Researcher: The target is a bacterial ribosomal-protein-alanine acetyltransferase.

Target sequence: MTLSPLTQNDCSRASLLHQEVFFKGWSEIDFLDLLKEPHIHGLKITENGVLTSYILWRVVEDEAEILTLVVTPFFQKKGQGSQLLHELTNHLIQNGVSYLFIEVAEDNMAGRAFYERHSFLFRNKRPKYYRREGNNLVAALNLSKRLL

Starting minibinder: MDLARVAEEIARRLREALPGARPAKLRRRADGVKFVSIRADFEAGGRRRLLYIALDERGRLRVLVYPRKPAQTAV

Here is the predicted structure of the unmutated complex.
């Protein structure tokens, strides 16, 4: 297991994983557009050279927002998400970031439980934010964690 | 100069131009407002974008436009 920066060279593999896991997963171009921005950063985990998980975030001033956190199905619920989040949190604290934000779909019970276990608190709800199959729309829960 | 008043005025004008604009977020300390940020979701060319405006107590203004997709988590 190797923890390292997610870079533009990873975008093809990151897109494949994202599209495997999510209904409307992000394209390679989506990842390229994000990672070329100076305020967006990423961390990845590889197992024997294979990408298994990653986290992308944006930092502006003393606030950060998680843009995506993805673990390949075979490695889900085995601690890689927690490891990425702990490494991000330590990094943000060392760089004077005071708040970390995330949006999570209301129907994403595992994601909600994950962020709650890591001390994220509910702030507000945006109705009809995530698109699902058919005409179904799902609310977003905005969560935050104070780091300093 | 009152950052809170400036932020409310900017947010008001943004709501007129971008219906998806949100209320300004203020960071306060005992000696006043130190930082304001304003976010507005909008679409241009069929793609969702996030306009981010930040203003600090020194008057440094940042205006950024990001690709915007709803955040996705699978752990």
């Amino acid at each position: 297991m190797t923890l390292s920066p997610l870079t533009q060279n990873d975008c093809s593999r990151a897109s494949l994983l994202h599209q495997e896991v999510f209904f409307k997963g992000w394209s390679e171009i989506d990842f390229l557009d994000l990672l070329k921005e100076p305020h967006i950063h990423g961390l990845k985990i590889t197992e024997n050279g294979v990408l298994t998980s990653y986290i992308l975030w944006r930092v502006v001033e003393d606030e950060a927002e998680i843009l995506t956190l993805v673990v390949t199905p075979f490695f889900q619920k085995k601690g890689q998400g927690s490891q990425l989040l702990h490494e991000l949190t330590n990094h943000l604290i060392q760089n004077g970031v005071s708040y970390l934000f995330i949006e999570v779909a209301e129907d994403n019970m595992a994601g909600r439980a994950f962020y709650e276990r890591h001390s994220f608190l509910f702030r507000n709800k945006r109705p009809k934010y995530y698109r699902r199959e058919g005409n179904n729309l799902v609310a977003a829960l905005n969560l935050s964690k104070r780091l300093l | 100069m009152d950052l809170a008043r400036v932020a409310e005025e900017i947010a008001r004008r943004l709501r007129e131009a971008l219906p998806g604009a949100r209320p300004a977020k203020l960071r306060r300390r005992a000696d006043g407002v130190k930082f304001v940020s304003i976010r507005a979701d909008f679409e241009a060319g069929g793609r969702r974008r996030l306009l981010y405006i930040a203003l600090d107590e020194r008057g440094r203004l940042r205006v950024l436009v990001y690709p915007r997709k709803p955040a996705q988590t699978a752990v």

Modeller: All structures and binding outcomes here are computed predictions, not measurements.

Researcher: The first step gives the binder lysine in place of Leu64, phenylalanine in place of Lys69 and arginine in place of Gln72. Upgrade or downgrade?

Modeller: Neither; a predicted sideways move, so the parent sequence stays. Lys64 hydrogen-bonds to target His39, and Arg72 to the backbone of target Phe23 and Lys24. Phe69 reaches target Leu34 but gives up a salt bridge to Asp30. These changes may cancel out.

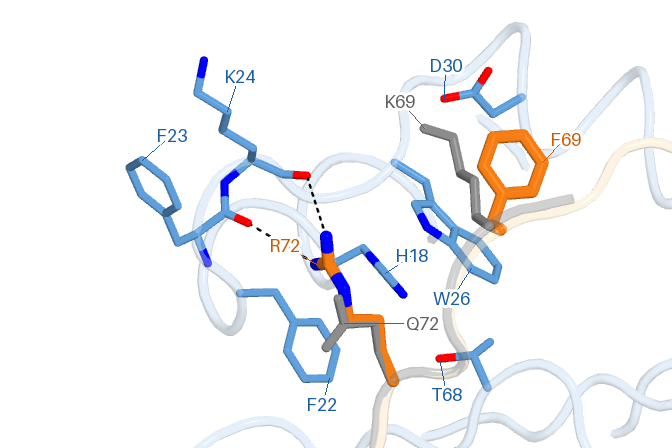
Arginine in place of Gln72 and phenylalanine in place of Lys69 near target Phe22, Trp26 and Asp30, with old side chains gray, new ones orange and target residues blue. Here and below, any dashes link polar atoms that lie close in one sampled model; the text follows the consensus of the predictions, so the two can differ.

Researcher: Claim: lysine in place of Arg39, arginine in place of Ala44 and phenylalanine in place of Tyr52 make a better binder. Agree or disagree?

Modeller: Agree, it is predicted to bind better, and becomes the parent sequence. The binder shifts, and Phe52, on its third strand, lies against target Arg58 as well as Val60. Lys39 keeps the salt bridge to target Glu65, while Arg44 makes no lasting contact. Dropping the hydroxyl may help the ring fit, but no mutation can be credited alone.

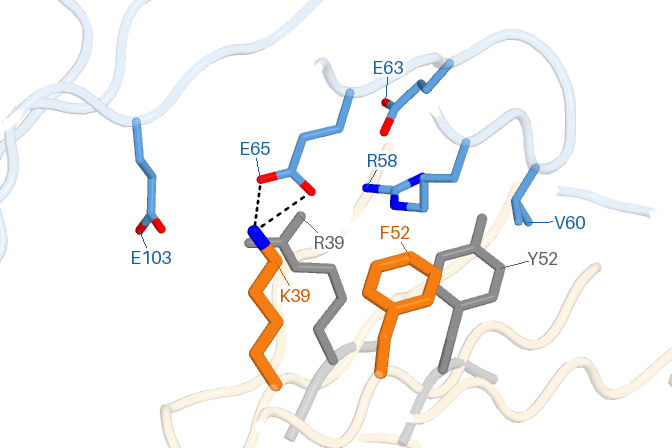
Lysine in place of Arg39 and phenylalanine in place of Tyr52, with target Arg58, Val60 and Glu65.

Researcher: Does asparagine in place of Phe35 compromise recognition of the target?

Modeller: Yes, predicted recognition suffers. Phe35, on the second strand, rests against target Glu61 and Glu63. Asparagine only grazes Glu61 and Asp62, and the binder shifts. A broad ring probably covers the glutamates' carbon stems better than a small amide can.

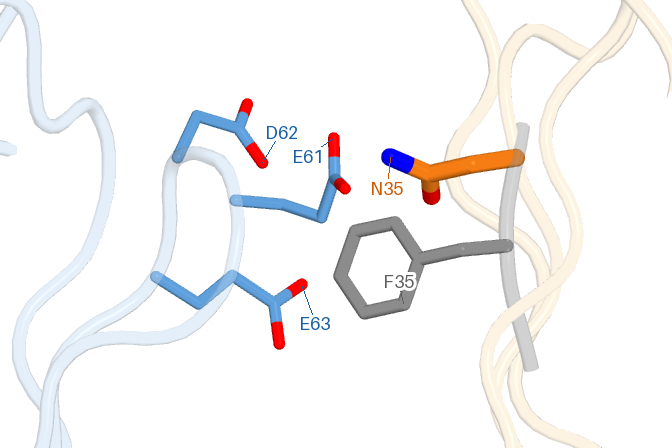
Asparagine in place of Phe35, with target Glu61, Asp62 and Glu63.

Researcher: Label this step gain, loss or neutral: alanine in place of Gly20, arginine in place of Ala30 and arginine in place of Lys69.

Modeller: A predicted loss. All three sit in loops, and only position 69 steadily touches the target. It trades target Glu65, Ile66 and Leu67 for Trp26 and a salt bridge to Asp30. Binder Lys25 and Arg27 also lose bridges to target Glu63 and Asp62. The responsible mutation is unclear.

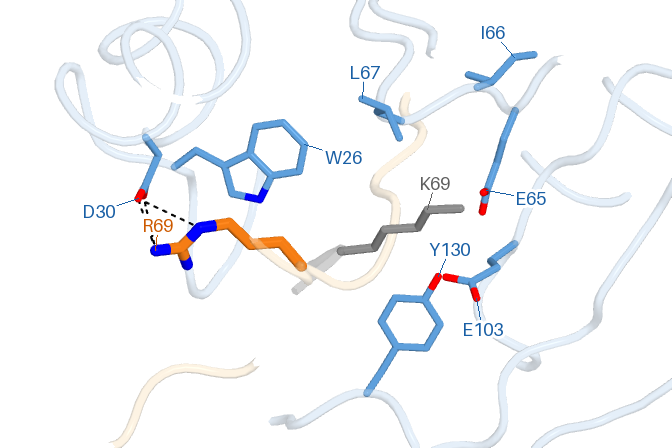
Arginine in place of Lys69, with target Trp26, Asp30 and Glu65.

Researcher: Would the binder bind better or worse with glutamate in place of Arg62?

Modeller: Worse, by the prediction. Arg62, on the fourth strand, leans on target His39 and hydrogen-bonds to it. Glutamate loses both interactions and brings negative charge near target Glu61. That repulsion may contribute to the binder's change of position.

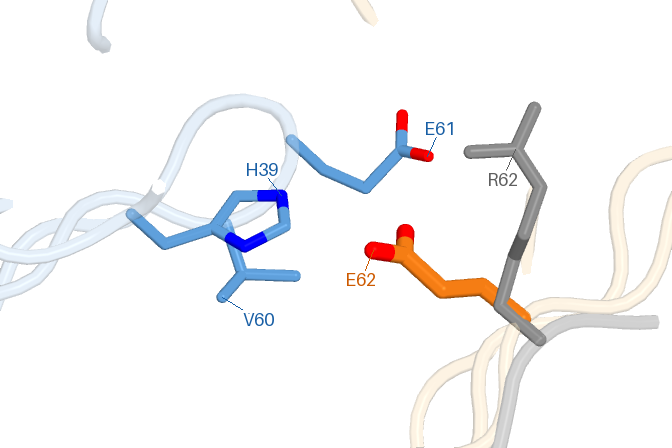
Glutamate in place of Arg62 near target His39 and Glu61, with the old binder laid onto the new pose.

Researcher: Take leucine in place of Pro67, leucine in place of Lys69 and glutamate in place of Gln72. Upgrade or downgrade?

Modeller: Neither in the model, so they are not kept. Leu67 retains target Leu34, while Leu69 takes over proline's contacts with Trp26 and Asp30 and forfeits the bridge to target Glu65. Glu72 settles against target His18, Phe22 and Tyr130. The shifted binder seems to exchange comparable contacts.

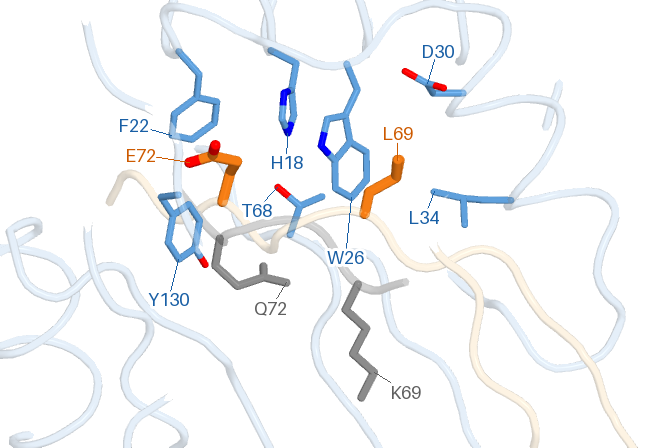
Glutamate in place of Gln72 and leucine in place of Lys69 near target His18, Phe22 and Trp26, with the old binder laid onto the new pose.

Researcher: Claim: proline in place of Ala71 improves on the parent sequence. Agree or disagree?

Modeller: Disagree; it is expected to bind worse. Alanine brushes target Phe22, Tyr130 and Arg132, whereas proline holds no contact. Farther away, binder Arg62 lets go of target His39. Proline restricts the backbone, which may distort this loop.

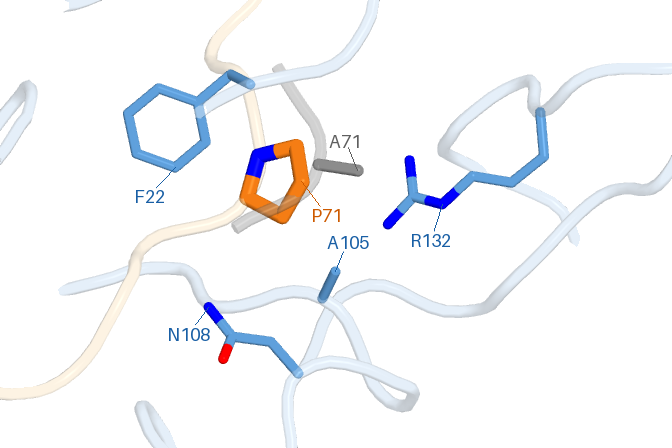
Proline in place of Ala71, with target Phe22 and Arg132.

Researcher: Do leucine in place of Phe35, tyrosine in place of Asp41 and leucine in place of Ala71 compromise recognition?

Modeller: Yes, predicted recognition falls sharply. The variant cannot be placed reliably, so its contacts are unknown. Removing the Phe35 ring and the Asp41 carboxylate, which hydrogen-bonds to target Tyr129, could both matter, as could the added bulk at position 71.

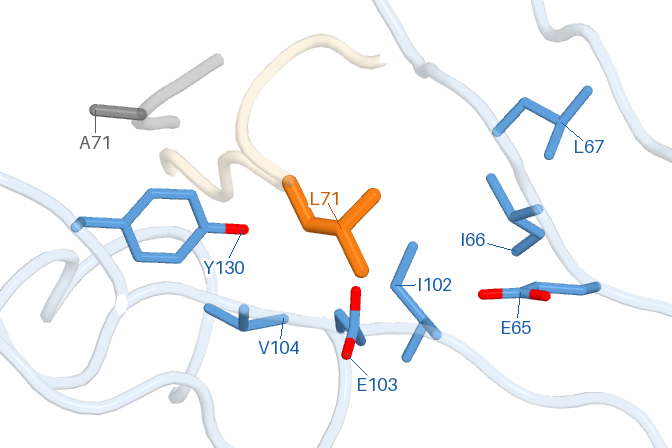
Leucine in place of Ala71 near target Leu67, Glu103 and Tyr130, with the variant laid onto the earlier design's pose.

Researcher: Gain, loss or neutral: histidine in place of Phe35, tyrosine in place of Lys39 and glutamate in place of Tyr66?

Modeller: A computed loss. His35 scarcely reaches the target, and Tyr39 swaps the bridge to target Glu65 for a hydrogen bond to Glu63. Glu66 pairs with target Arg58 but abandons Leu34 and Leu67. The new polar contacts apparently fail to repay what is lost.

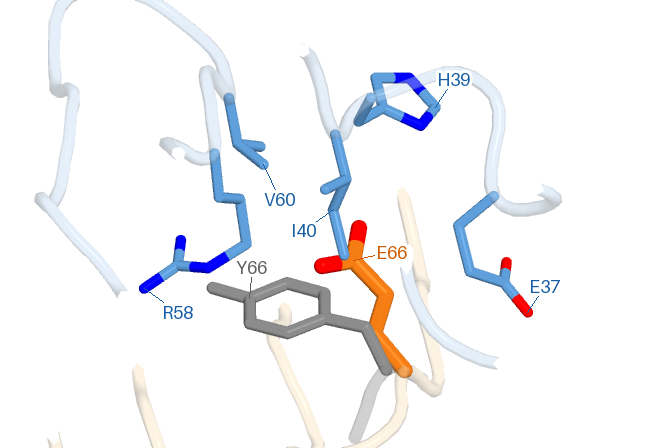
Glutamate in place of Tyr66 near target Ile40 and Arg58, with the old binder laid onto the new pose.

Researcher: Would binding be better or worse with glutamine in place of Arg62?

Modeller: Neither; it is predicted to be similar, and Arg62 stays. Glutamine preserves both the packing and the hydrogen bond with target His39. Set beside the glutamate result, this suggests that reaching His39 without a negative charge matters more than being positive.

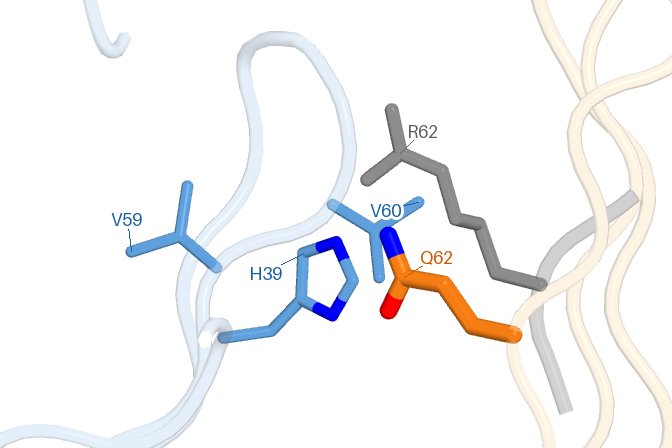
Glutamine in place of Arg62, with target His39 and Val60.

Researcher: Are phenylalanine in place of Lys34, tyrosine in place of Asp56 and phenylalanine in place of Pro70 an upgrade or a downgrade?

Modeller: A large predicted downgrade, with no trustworthy bound arrangement. In the parent sequence, Pro70 nestles against target His18, Phe22 and Trp26, Asp56 lies near target Glu61, and Lys34 has no steady partner. Disturbing the proline's fit is plausible, but this step does not isolate it.

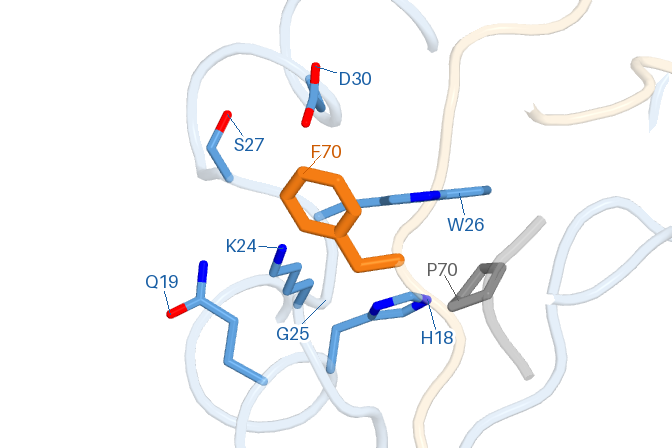
Phenylalanine in place of Pro70 near target His18 and Trp26, with the variant laid onto the earlier design's pose.

Researcher: Claim: glutamate in place of Asp56 makes a better binder. Agree or disagree?

Modeller: Disagree; modelled binding is about equal, and Asp56 stays. The aspartate, on the third strand, sits near the like charge of target Glu61. Glutamate has no regular contact in the shifted complex, so easing that repulsion seems to buy little.

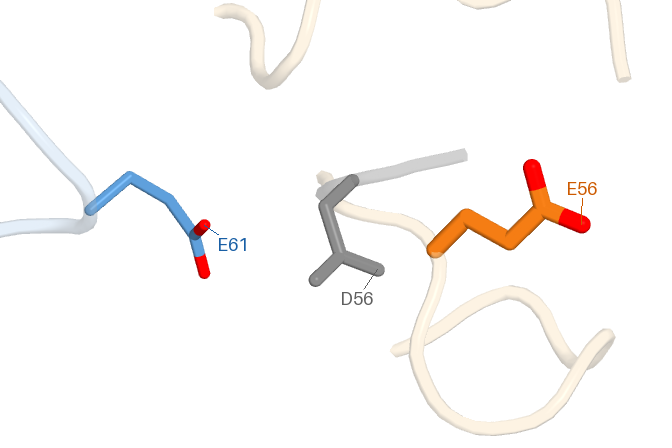
Glutamate in place of Asp56, with target Glu61.

Researcher: Does methionine in place of Leu50 compromise recognition?

Modeller: No, predicted recognition improves greatly, and this becomes the parent sequence. Either residue, on the third strand, only skims target Tyr129, so direct contacts do not explain the gain. Elsewhere, binder Leu64 now meets target Arg58 and binder Tyr66 meets target Ile40. Flexible methionine may let the sheet settle more closely.

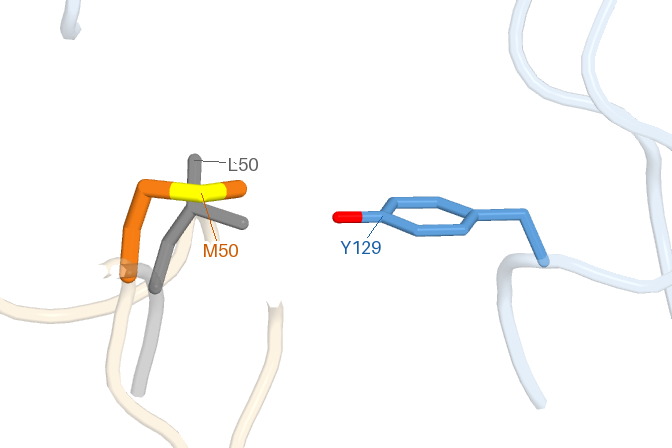
Methionine in place of Leu50, with target Tyr129.

Researcher: Label this step gain, loss or neutral: leucine in place of Lys25, valine in place of Phe35 and arginine in place of Ala71.

Modeller: A large predicted loss. Leu25 cannot keep the salt bridge to target Glu63, and Val35 loses the ring's contacts. Arg71 presses against the like-charged target Arg132, where alanine has a backbone hydrogen bond. Any of these could contribute.

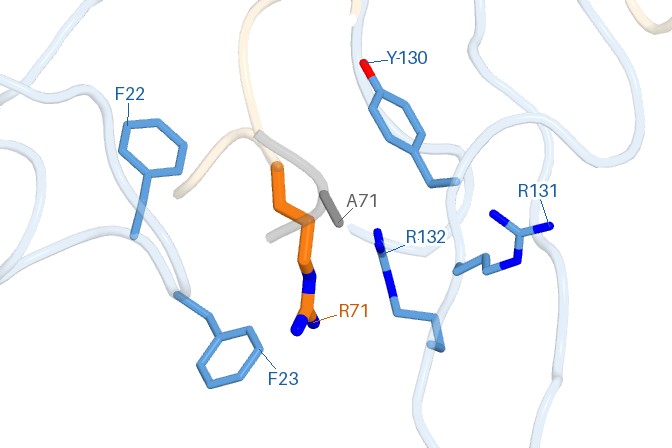
Arginine in place of Ala71, with target Tyr130 and Arg132.

Researcher: Would the binder do better or worse with only arginine in place of Lys69?

Modeller: Neither; expected binding is similar, so Lys69 stays. Lysine hydrogen-bonds to the backbone of target Glu103, while arginine lies against target Tyr130, near positive Arg132. The position seems tolerant, so the earlier loss involving this mutation may reflect its companions or the different parent sequence.

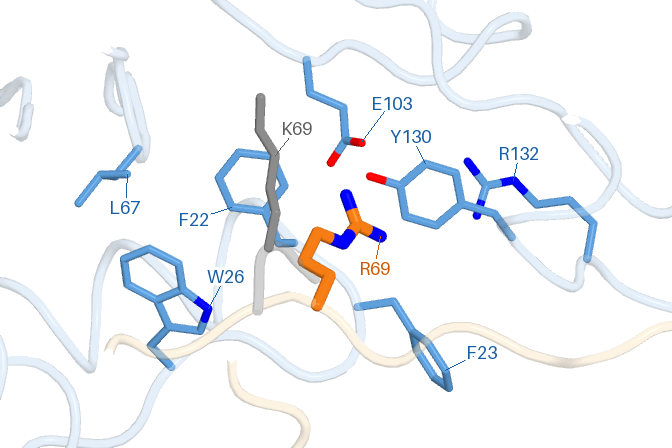
Arginine in place of Lys69, with target Glu103, Tyr130 and Arg132.

Researcher: Is valine in place of Lys25 an upgrade or a downgrade?

Modeller: A steep downgrade in predicted binding. Lys25 reaches from the first strand to pair with target Glu63, while short, uncharged valine finds no partner. Binder Lys34 also loses its bridge to target Asp62. This single mutation suggests that charge pairing here matters considerably.

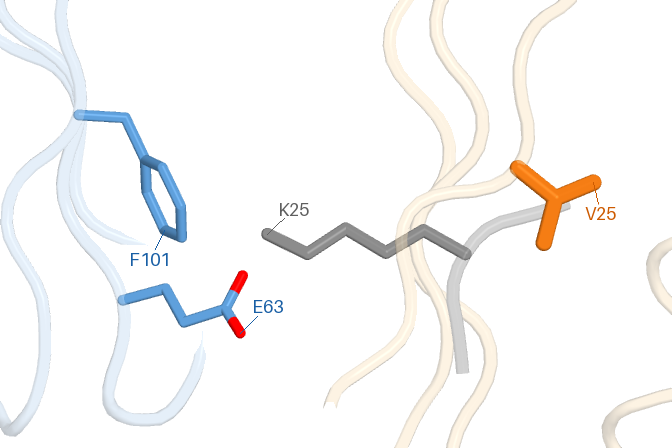
Valine in place of Lys25, with target Glu63 and Phe101.

Researcher: Which design is best overall?

Modeller: The one carrying Lys39, Arg44, Met50 and Phe52. It is predicted to bind far better than the start, with a confidently modelled interface.

Its sequence: MDLARVAEEIARRLREALPGARPAKLRRRADGVKFVSIKADFERGGRRRMLFIALDERGRLRVLVYPRKPAQTAV

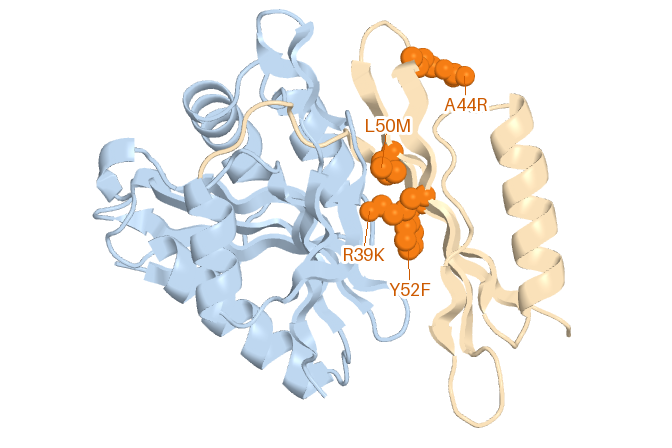
The whole final complex, with the target pale blue, the binder pale orange and side chains that differ from the start as orange spheres.

Researcher: What does this target want from a binder?

Modeller: The predictions favor long, positive side chains facing target Asp62, Glu63, Glu65 and Glu103. Binder Lys25 has the clearest support, with Arg27 and Lys39 among the others forming salt bridges.

They also favor close packing: binder Phe35 over target Glu61 and Glu63, binder Phe52 and Tyr66 around target Arg58, and binder Pro67 and Pro70 by target Trp26. Of those, only Phe35 is tested alone. Methionine is strongly preferred to leucine at binder position 50, perhaps indirectly. Position 62 accepts arginine or glutamine to reach target His39, and position 69 appears forgiving.

The predictions argue against an aliphatic residue at binder position 25, a smaller side chain at 35, negative charge at 62 and proline at 71.